Researcher: The target is the STAS/SEC14 domain-containing protein from Arthrobacter, and the binder is a minibinder. How does the starting design sit?
Target sequence: MDGQPQVTDVEAFTAGMRGSILWVKWSSSATVSEDMAVALIERADQICPNLCPPMLVELNGMVSLARGALHYFATGLNIAALALVGPSAVDRTLSQYFRQVHEPPFPTRHFEDHDEARAWLTNHPHSA
Starting binder sequence: MKKKKKKLLKKIREELEDVIEELFFEAAKLLRIKELLSDDYPEIAKEIEKILKVITIILKFILDILAEISKEIKKEEEEE

Predicted starting complex, target first:
């Protein structure tokens, strides 16, 4: 471990389509900066140009957030609905904070179970 | 007087939002610490989990306060 290699080559998140759902996974204990929020928004637009897919985000246990990152998500994501998947009560509180303070224009809901999240996104009344 | 009150409420809202963001950051660190301890030191990991539960309660109280402050700010802006 002699070099101080930065782990910048490790993705903070991965994103891709799984069926009709845009699936995003954040790294464990990731810090979601404004730069990372912009990167995710741009990646989503690249994956789903001219589409408004439902989106599932795996929080991988915990997410910390820089000021303003949630504002970018609320104003910049072109999605039909957002499911946040995370096992902790802190993850649920993050979902509440996002809805309450940033007021995204899409339905947002927290789940502990991937299958429940996927079912909600599939059955959600959105035109896409 | 009303102008000063509204300005104070907006400042308090910003301060509380900063507190929430900092608490989320610290909770992420604690979750990582708990994960690292879970196999070899499960009793210590349980103590970390207790701290995380307290942080969650604090976050919920602050969210309730933010909701009240936001309602008061809207009321001040909408008064004729």
């Amino acid at each position: 471990m002699d070099g101080q290699p930065q782990v910048t080559d490790v993705e903070a998140f991965t994103a891709g389509m799984r069926g009709s759902i845009l699936w995003v996974k954040w790294s464990s204990s990731a810090t979601v900066s404004e730069d990372m929020a912009v990167a995710l928004i741009e990646r989503a637009d690249q994956i789903c140009p001219n589409l408004c897919p439902p989106m599932l985000v795996e929080l991988n246990g915990m997410v910390s957030l820089a000021r303003g990152a949630l504002h970018y998500f609320a104003t910049g994501l072109n999605i039909a609905a957002l499911a946040l998947v995370g096992p902790s009560a802190v993850d649920r509180t993050l979902s509440q904070y996002f809805r309450q303070v940033h007021e995204p224009p899409f339905p947002t809901r927290h789940f502990e179970d991937h299958d429940e999240a996927r079912a909600w996104l599939t059955n959600h009344p959105h035109s896409a | 007087m009303k102008k000063k009150k509204k300005k104070l409420l907006k400042k308090i809202r910003e301060e509380l939002e900063d507190v929430i963001e900092e608490l989320f950051f610290e909770a992420a660190k604690l979750l990582r610490i708990k994960e690292l301890l879970s196999d070899d030191y499960p009793e210590i990991a349980k103590e970390i989990e207790k701290i995380l539960k307290v942080i969650t309660i604090i976050l919920k109280f602050i969210l309730d306060i933010l909701a009240e402050i936001s309602k008061e700010i809207k009321k001040e802006e909408e008064e004729e």

Modeller: Two binder helices meet the target. On the first, Glu17 touches the target's Val101, Asp18 forms a salt bridge with its Arg67, and Glu21 touches Arg67 and hydrogen-bonds to Tyr97. Phe24 lies against the target's Val90, Thr93, Leu94 and Tyr97, while Phe25 reaches Ser64 in a loop. On the second helix, Leu59 meets the target's Thr93, and Leu63 covers Gln96, Tyr97 and Gln100, with a backbone hydrogen bond to Gln100. Everything here, structures and outcomes alike, is a plausible but untested prediction computed from a structural model.

Researcher: Would the p.Glu21Asp, p.Phe24Trp, p.Lys74Gln variant hurt the binder's grip on the target?

Modeller: Yes, it is predicted to weaken binding, so the parent sequence stays. Glu21 and Phe24 both hold the target's Tyr97, while Lys74 has no steady contact. The variant gets no trustworthy placement, so its contacts can't explain the loss. Tryptophan's extra bulk at 24 is one possible reason.

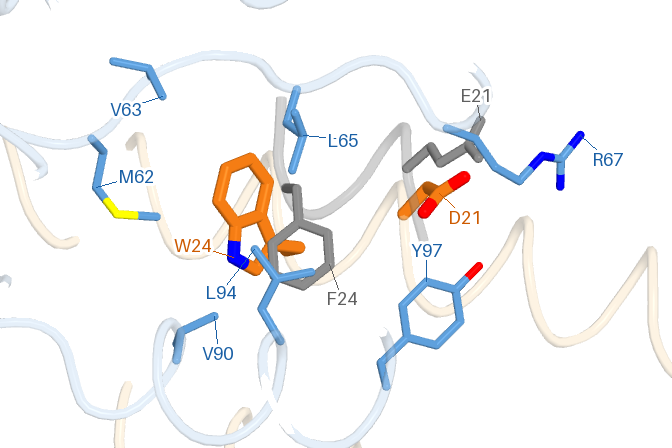
Close-up of p.Phe24Trp and p.Glu21Asp near the target's Arg67, Val90, Leu94 and Tyr97; old side chains are gray, new ones orange, target residues blue. Each close-up shows one of several predicted models, with close polar atoms joined by dashes; the text counts only contacts that most of the models share.

Researcher: If you tried p.Glu21Ile, p.Phe24Tyr and p.Leu66Phe in the binder, what outcome for binding would you anticipate?

Modeller: An improvement, and a large one by prediction. Ile21 still touches the target's Arg67 and Tyr97 but gives up the hydrogen bond to Tyr97; the binder's Glu17 now makes one, and touches both residues too. Tyr24 keeps Val90 and Leu94, trades Thr93 and Tyr97 for Asp91, and hydrogen-bonds to Asp91. Phe66 lies on Val101, which Leu66 only grazes. Tyrosine's added polar group may help, but the swaps can't be separated. All three carry forward into the new parent sequence.

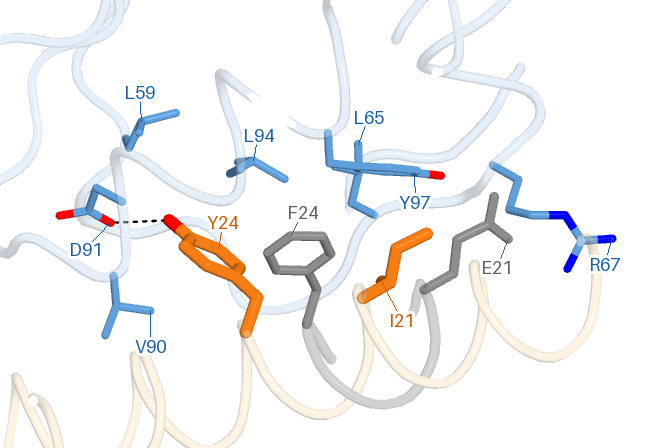
Close-up of p.Phe24Tyr and p.Glu21Ile near the target's Arg67, Val90, Asp91, Leu94 and Tyr97.

Researcher: Briefly: p.Ile21Val, p.Tyr24Trp, p.Lys60Arg and binding?

Modeller: Impairs it, by a large predicted margin; the parent sequence stays. Ile21 and Tyr24 make the contacts just described, and Lys60 sits near the target's Arg92, a like charge that arginine would keep. No reliable placement emerges for the variant, so the contacts don't show which swap does the damage.

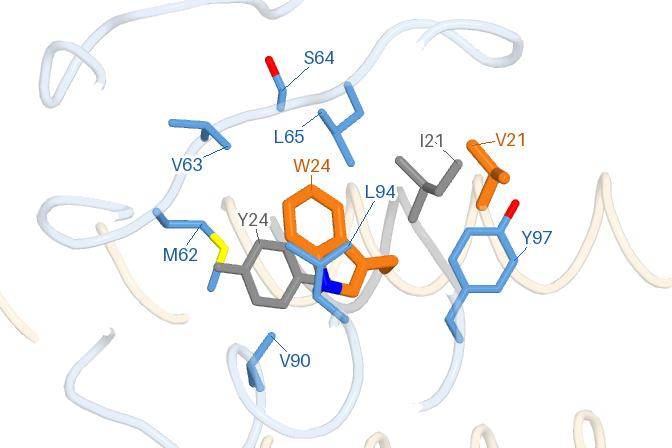
Close-up of p.Tyr24Trp and p.Ile21Val near the target's Leu65, Val90, Leu94 and Tyr97.

Researcher: Would the p.Phe25Tyr, p.Glu35Arg variant bind the target less well than the parent sequence?

Modeller: Yes, much less well, as modelled, and neither swap is kept. In the parent, Phe25 lies against the target's Met62, Val63, Ser64 and Leu65, while Glu35 only skims Pro87. The variant's pose is unreliable. Tyrosine's polar hydroxyl may suit this largely nonpolar patch poorly, but that is an inference.

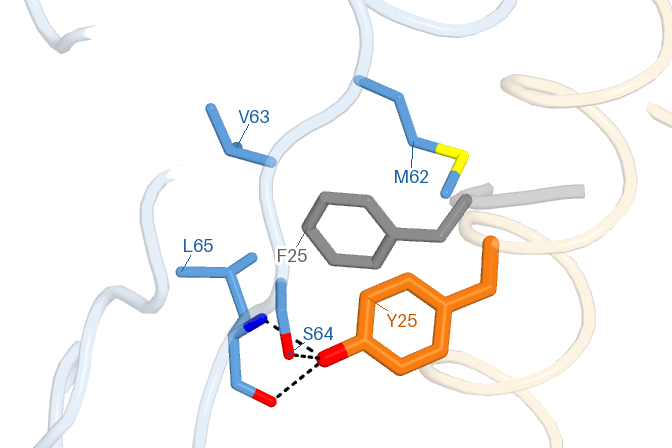
Close-up of p.Phe25Tyr near the target's Met62, Val63, Ser64 and Leu65.

Researcher: Would p.Glu14Leu, p.Glu35Leu and p.Leu63Val together be considered an affinity-maturing change?

Modeller: No, they are expected to erode affinity strongly, and the parent sequence stands. Leu14 touches the target's Arg67 more fully than Glu14 does, and Leu35 loses a faint touch on Pro87. Val63 keeps Tyr97 and Gln100 but loses Gln96 and the backbone hydrogen bond to Gln100. Valine's smaller side chain may simply cover less, though the swaps came together.

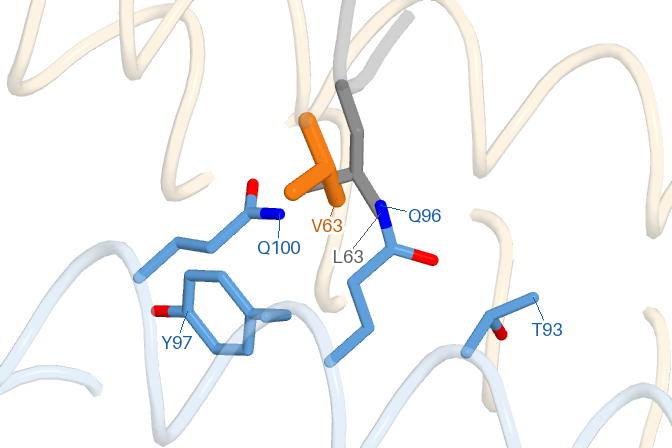
Close-up of p.Leu63Val near the target's Thr93, Gln96, Tyr97 and Gln100.

Researcher: How does the p.Glu17Met, p.Leu52Trp, p.Phe66Tyr variant stack up against the parent sequence on binding?

Modeller: Far behind it, by prediction, so nothing carries over. Glu17 touches the target's Arg67, Tyr97 and Val101 and hydrogen-bonds to Tyr97 and His102. Met17 keeps only Arg67 and Val101. Trp52 exchanges a faint touch on Val90 for one on Ala89, and Tyr66 stays on Val101. Methionine's lack of charge and hydrogen bonds is the likeliest reason, not an isolated one.

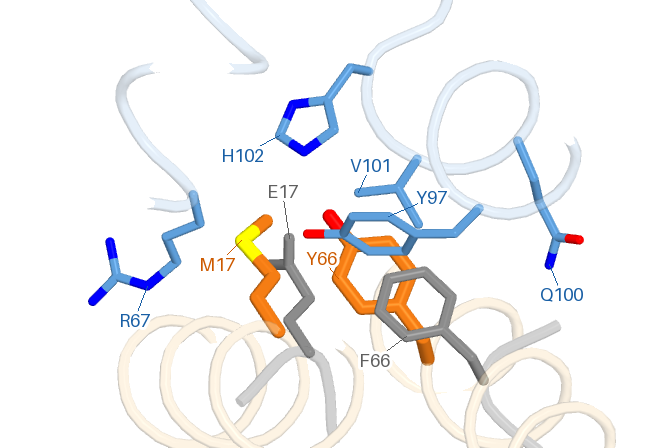
Close-up of p.Glu17Met and p.Phe66Tyr near the target's Arg67, Tyr97, Val101 and His102.

Researcher: Would the p.Leu59Gln, p.Leu63Phe, p.Phe66Leu variant hurt the binder's grip on the target?

Modeller: Yes, the predicted weakening is large, and the parent sequence remains. Gln59 stays on the target's Thr93 and adds a hydrogen bond. Phe63, however, loses Gln100, including the backbone hydrogen bond, and Leu66 barely reaches Val101. Elsewhere, Ile21 gains Leu65 and Tyr24 gains Met62, but Glu17 loses its hydrogen bond to His102. The mixed contacts don't settle which swap costs most.

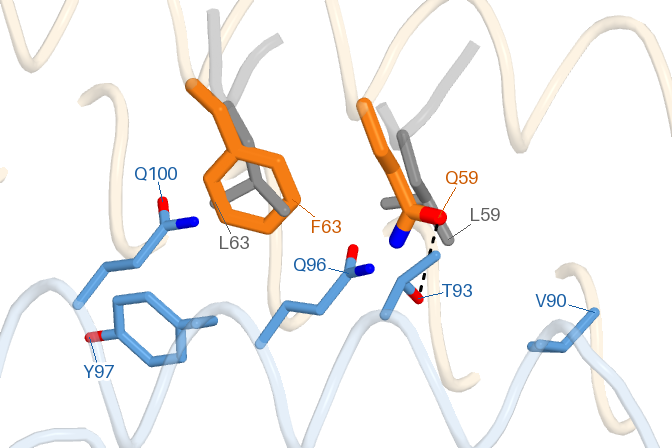
Close-up of p.Leu63Phe and p.Leu59Gln near the target's Thr93, Gln96, Tyr97 and Gln100.

Researcher: If you tried p.Glu17Pro, p.Phe25Gln and p.Leu31Phe in the binder, what outcome for binding would you anticipate?

Modeller: A decline, clear in the predictions; the parent sequence is unchanged. Pro17 keeps the target's Tyr97 and Val101 but loses Arg67 and both hydrogen bonds. Gln25 hydrogen-bonds to the backbone of Leu65, yet gives up Met62, Val63 and Ser64. Phe31 holds Pro87 and Ser88, as Leu31 does. Proline can't replace glutamate's charge or hydrogen bonds, which may contribute.

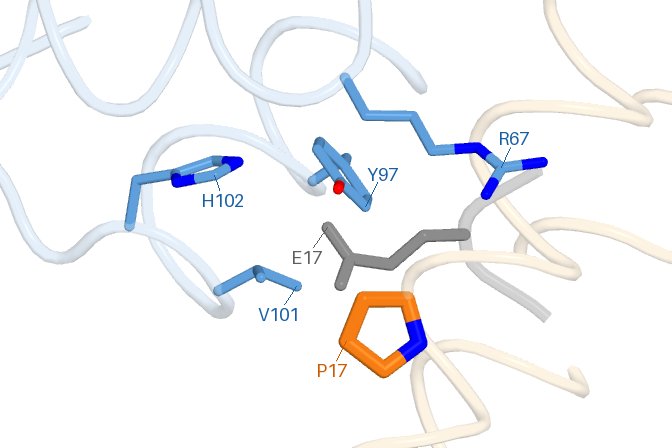
Close-up of p.Glu17Pro near the target's Arg67, Tyr97, Val101 and His102.

Researcher: Briefly: p.Glu35Leu, p.Leu59Val, p.Leu63Glu and binding?

Modeller: Impairs it, with a large predicted loss, so the parent sequence holds. Leu59 lies on the target's Thr93 and Leu63 on Gln96, Tyr97 and Gln100; Glu35 only skims Pro87. The variant has no dependable pose. Putting a charge at 63, where a nonpolar side chain makes broad contact, is a plausible but unproven cause.

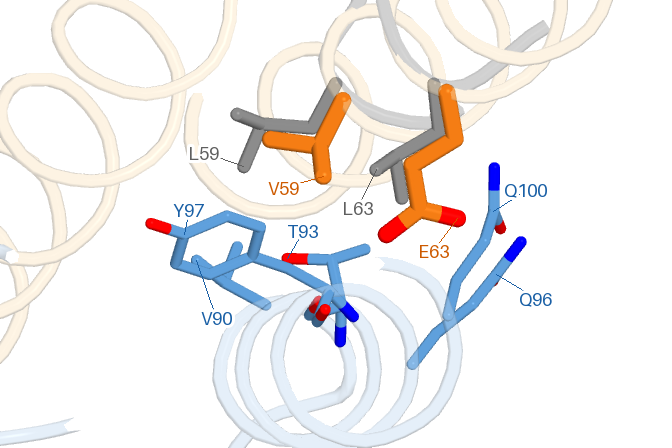
Close-up of p.Leu63Glu and p.Leu59Val, laid onto the earlier design's pose, near the target's Thr93, Gln96, Tyr97 and Gln100.

Researcher: Would the p.Arg32Glu, p.Lys60Ser variant bind the target less well than the parent sequence?

Modeller: Yes, less well, according to the predictions, and both swaps are dropped. Glu32 loses Arg32's faint touch on the target's Val63. Ser60 removes the like charge near Arg92 but makes no steady contact of its own. Thr56 gains Thr93, while Leu63 loses its backbone hydrogen bond to Gln100. Serine may be too small to add useful contact at 60.

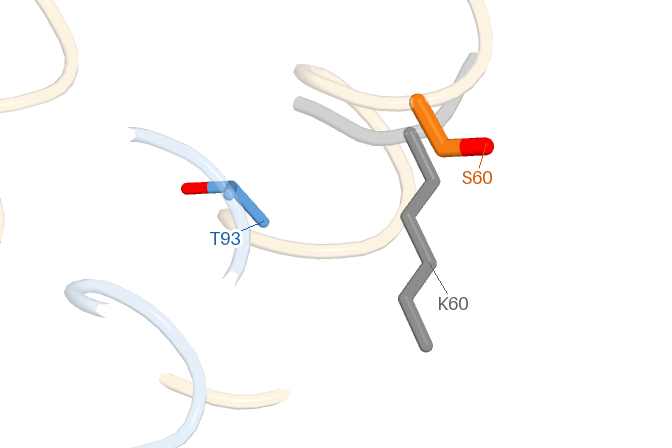
Close-up of p.Lys60Ser near the target's Thr93.

Researcher: Would p.Glu17Gln with p.Tyr24Phe be considered an affinity-maturing change?

Modeller: No, it is predicted to erode affinity severely; the parent sequence stays. Gln17 is close to glutamate in size but lacks its charge, and Phe24 lacks the hydroxyl of Tyr24, which hydrogen-bonds to the target's Asp91. Either loss could matter, but the variant's placement is too uncertain to tell them apart.

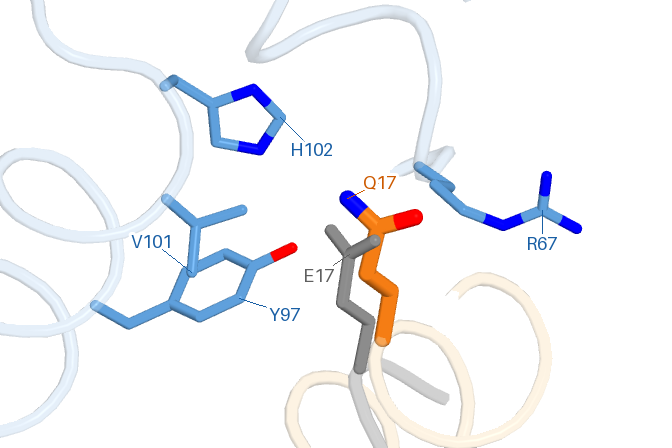
Close-up of p.Glu17Gln near the target's Arg67, Tyr97, Val101 and His102.

Researcher: How does the p.Glu17Leu, p.Ile20Leu, p.Arg32Asn variant stack up against the parent sequence on binding?

Modeller: Well behind it in the modelled ranking, so no swap is kept. Leu17 still touches the target's Arg67 and Tyr97 but loses Val101 and the hydrogen bonds to Tyr97 and His102. Leu20 stays on Tyr97, and Asn32 loses a faint touch on Val63. Ile21 also loses Tyr97, and Leu63 its backbone hydrogen bond. Nonpolar leucine can't stand in for glutamate's hydrogen bonding, a likely factor.

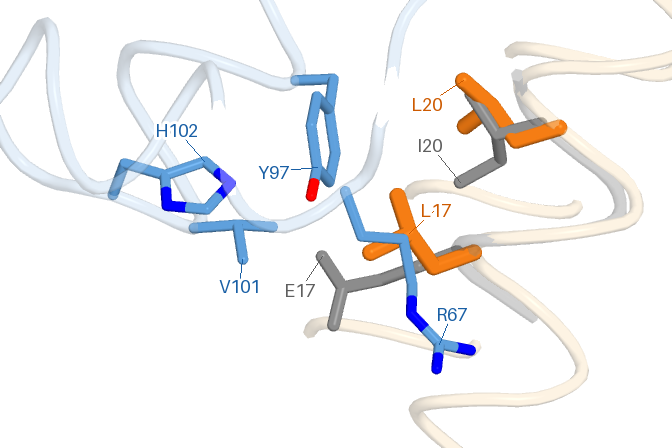
Close-up of p.Glu17Leu and p.Ile20Leu near the target's Arg67, Tyr97, Val101 and His102.

Researcher: Would the p.Ile20Leu, p.Tyr24Ile variant hurt the binder's grip on the target?

Modeller: Yes, a clear weakening is predicted, and the parent sequence stands. Leu20 keeps the target's Tyr97. Ile24 touches Thr93 and Tyr97 instead of Val90, Asp91 and Leu94, and the hydrogen bond to Asp91 goes. Glu17 also loses Val101, Ala27 loses Val90 and Leu31 loses Pro87. Isoleucine has neither ring nor hydroxyl, which probably counts against it.

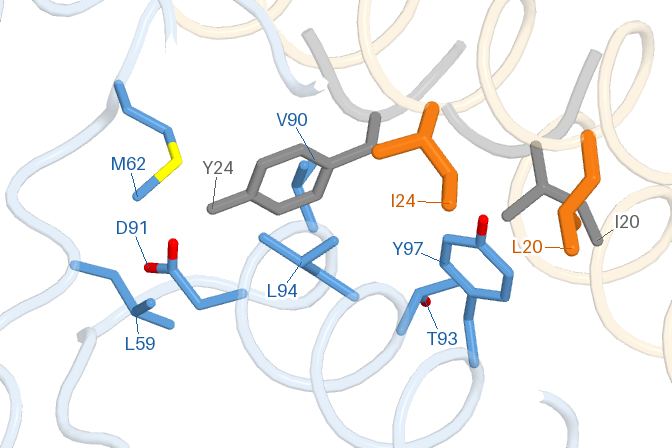
Close-up of p.Tyr24Ile and p.Ile20Leu near the target's Val90, Asp91, Thr93, Leu94 and Tyr97.

Researcher: If you tried p.Lys60Leu and p.Phe66Thr in the binder, what outcome for binding would you anticipate?

Modeller: An improvement, a clear one by prediction. Leu60 lies on the target's Thr93, replacing a lysine near the like-charged Arg92. Thr66 only skims Gln100 and Val101, less than Phe66 has on Val101, but Lys74 gains a salt bridge with Glu103. Leucine's nonpolar contact may be what serine lacks at 60, though the two swaps aren't separated. Both carry forward into the new parent sequence.

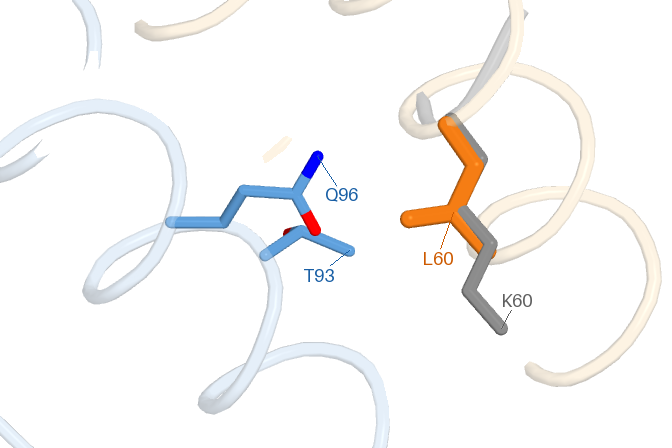
Close-up of p.Lys60Leu near the target's Thr93 and Gln96.

Researcher: Briefly: p.Glu17Gln, p.Arg32Ser, p.Leu63Glu and binding?

Modeller: Impairs it, with a large predicted drop; the parent sequence is kept. There, Glu17 holds the target's Arg67, Tyr97, Val101 and His102, Leu63 now reaches Thr93 as well as Gln96, Tyr97 and Gln100, and Arg32 merely skims Met62 and Val63. The variant's pose can't be trusted. Losing a charge at 17 and adding one at 63 are both suspects.

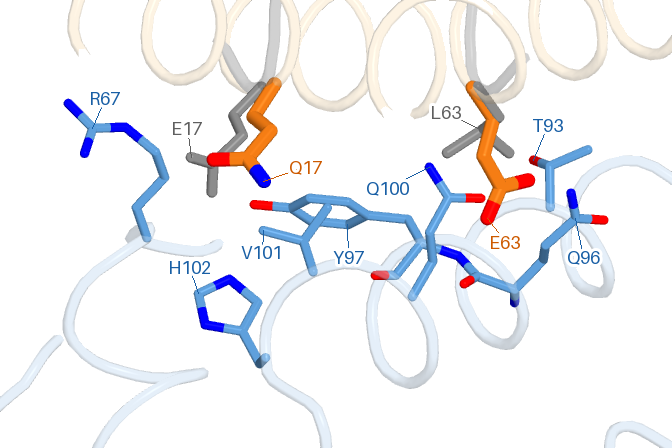
Close-up of p.Leu63Glu and p.Glu17Gln, laid onto the earlier design's pose, near the target's Arg67, Gln96, Tyr97, Gln100 and His102.

Researcher: Would the p.Glu14Asn, p.Leu63Ile, p.Glu79Lys variant bind the target less well than the parent sequence?

Modeller: No, it is predicted to bind better, by a clear margin. Asn14 still touches the target's Arg67 and adds hydrogen bonds to it, one from its backbone. Ile63 keeps Thr93, Gln96, Tyr97 and Gln100 but loses the backbone hydrogen bond. Residue 79 has no steady contact either way. Ile21 gains Leu65 and Thr66 gains Val101, while Thr56 loses Ala89. The new bonds at 14 may help, but credit stays shared. All three swaps enter the new parent sequence.

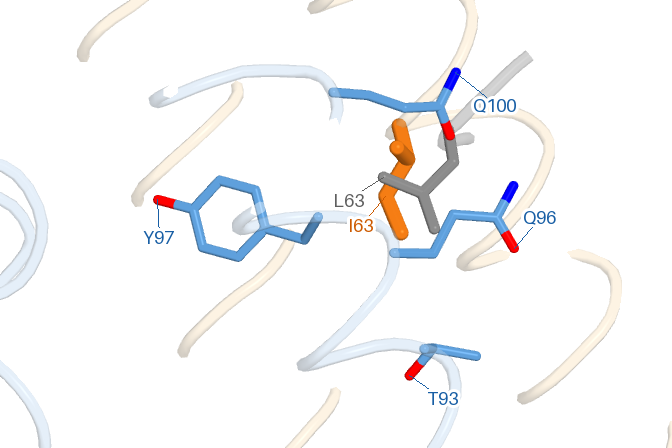
Close-up of p.Leu63Ile near the target's Thr93, Gln96, Tyr97 and Gln100.

Researcher: Would p.Arg13Tyr, p.Ile21Val and p.Asp64Tyr together be considered an affinity-maturing change?

Modeller: No, they are expected to erode affinity by a large margin, so the parent sequence stays. Tyr13 gains firmer contact with the target's Val101, and Tyr64 still only skims Gln100. Val21 keeps Tyr97 but loses Leu65 and Arg67. Tyr24 also loses its packing against Asp91, despite small gains around Asp18, Leu60 and Ala67. Valine's smaller size may explain the lost reach at 21.

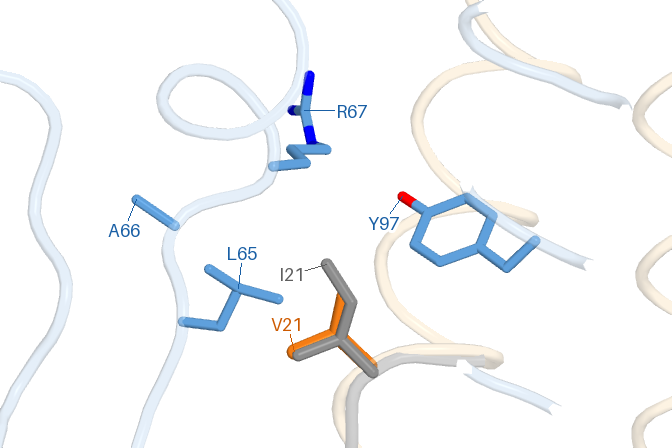
Close-up of p.Ile21Val near the target's Leu65, Ala66, Arg67 and Tyr97.

Researcher: Which design is the overall best?

Modeller: The one that brings in Asn14, Ile63 and Lys79, on top of Ile21, Tyr24, Leu60 and Thr66. It is predicted to bind far better than the starting design.
Final binder sequence: MKKKKKKLLKKIRNELEDVIIELYFEAAKLLRIKELLSDDYPEIAKEIEKILKVITIILLFIIDITAEISKEIKKEEEKE

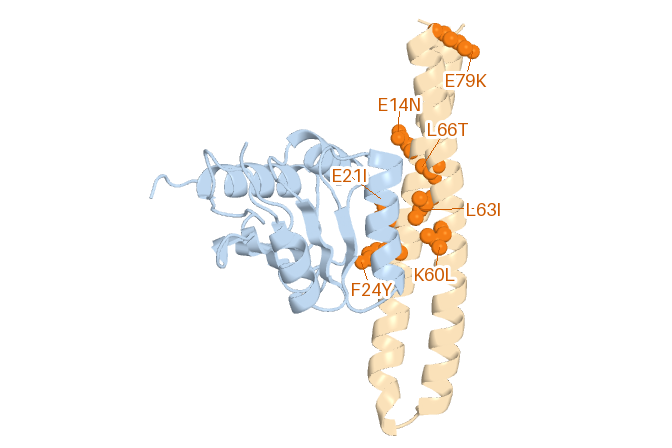
The whole final complex, target pale blue and binder pale orange, with side chains that differ from the start as orange spheres.

Researcher: What does this target want from a binder?

Modeller: The predictions favor a first helix that mixes charge, polarity and nonpolar surface. Position 17 favors glutamate, facing the target's Arg67, Tyr97, Val101 and His102: methionine, proline, glutamine and leucine all appear in losing designs. Position 21 favors isoleucine over valine, and 24 favors tyrosine, beside Asp91, over tryptophan, phenylalanine or isoleucine. Position 25 favors phenylalanine against the loop from Met62 to Leu65; tyrosine and glutamine both sit in declines. Asn14 and Asp18 both engage Arg67, though Asp18 is never varied.

On the second helix, nonpolar side chains look best at 59, 60 and 63, near Thr93, Gln96, Tyr97 and Gln100. Leucine or isoleucine suits 63; avoid glutamate there, and be wary of valine and phenylalanine. At 60, leucine looks better than lysine, arginine or serine. Position 66 is less clear, since phenylalanine and threonine each arrive in an improved design. Most swaps came in groups, so these are leanings to test one at a time, not rules.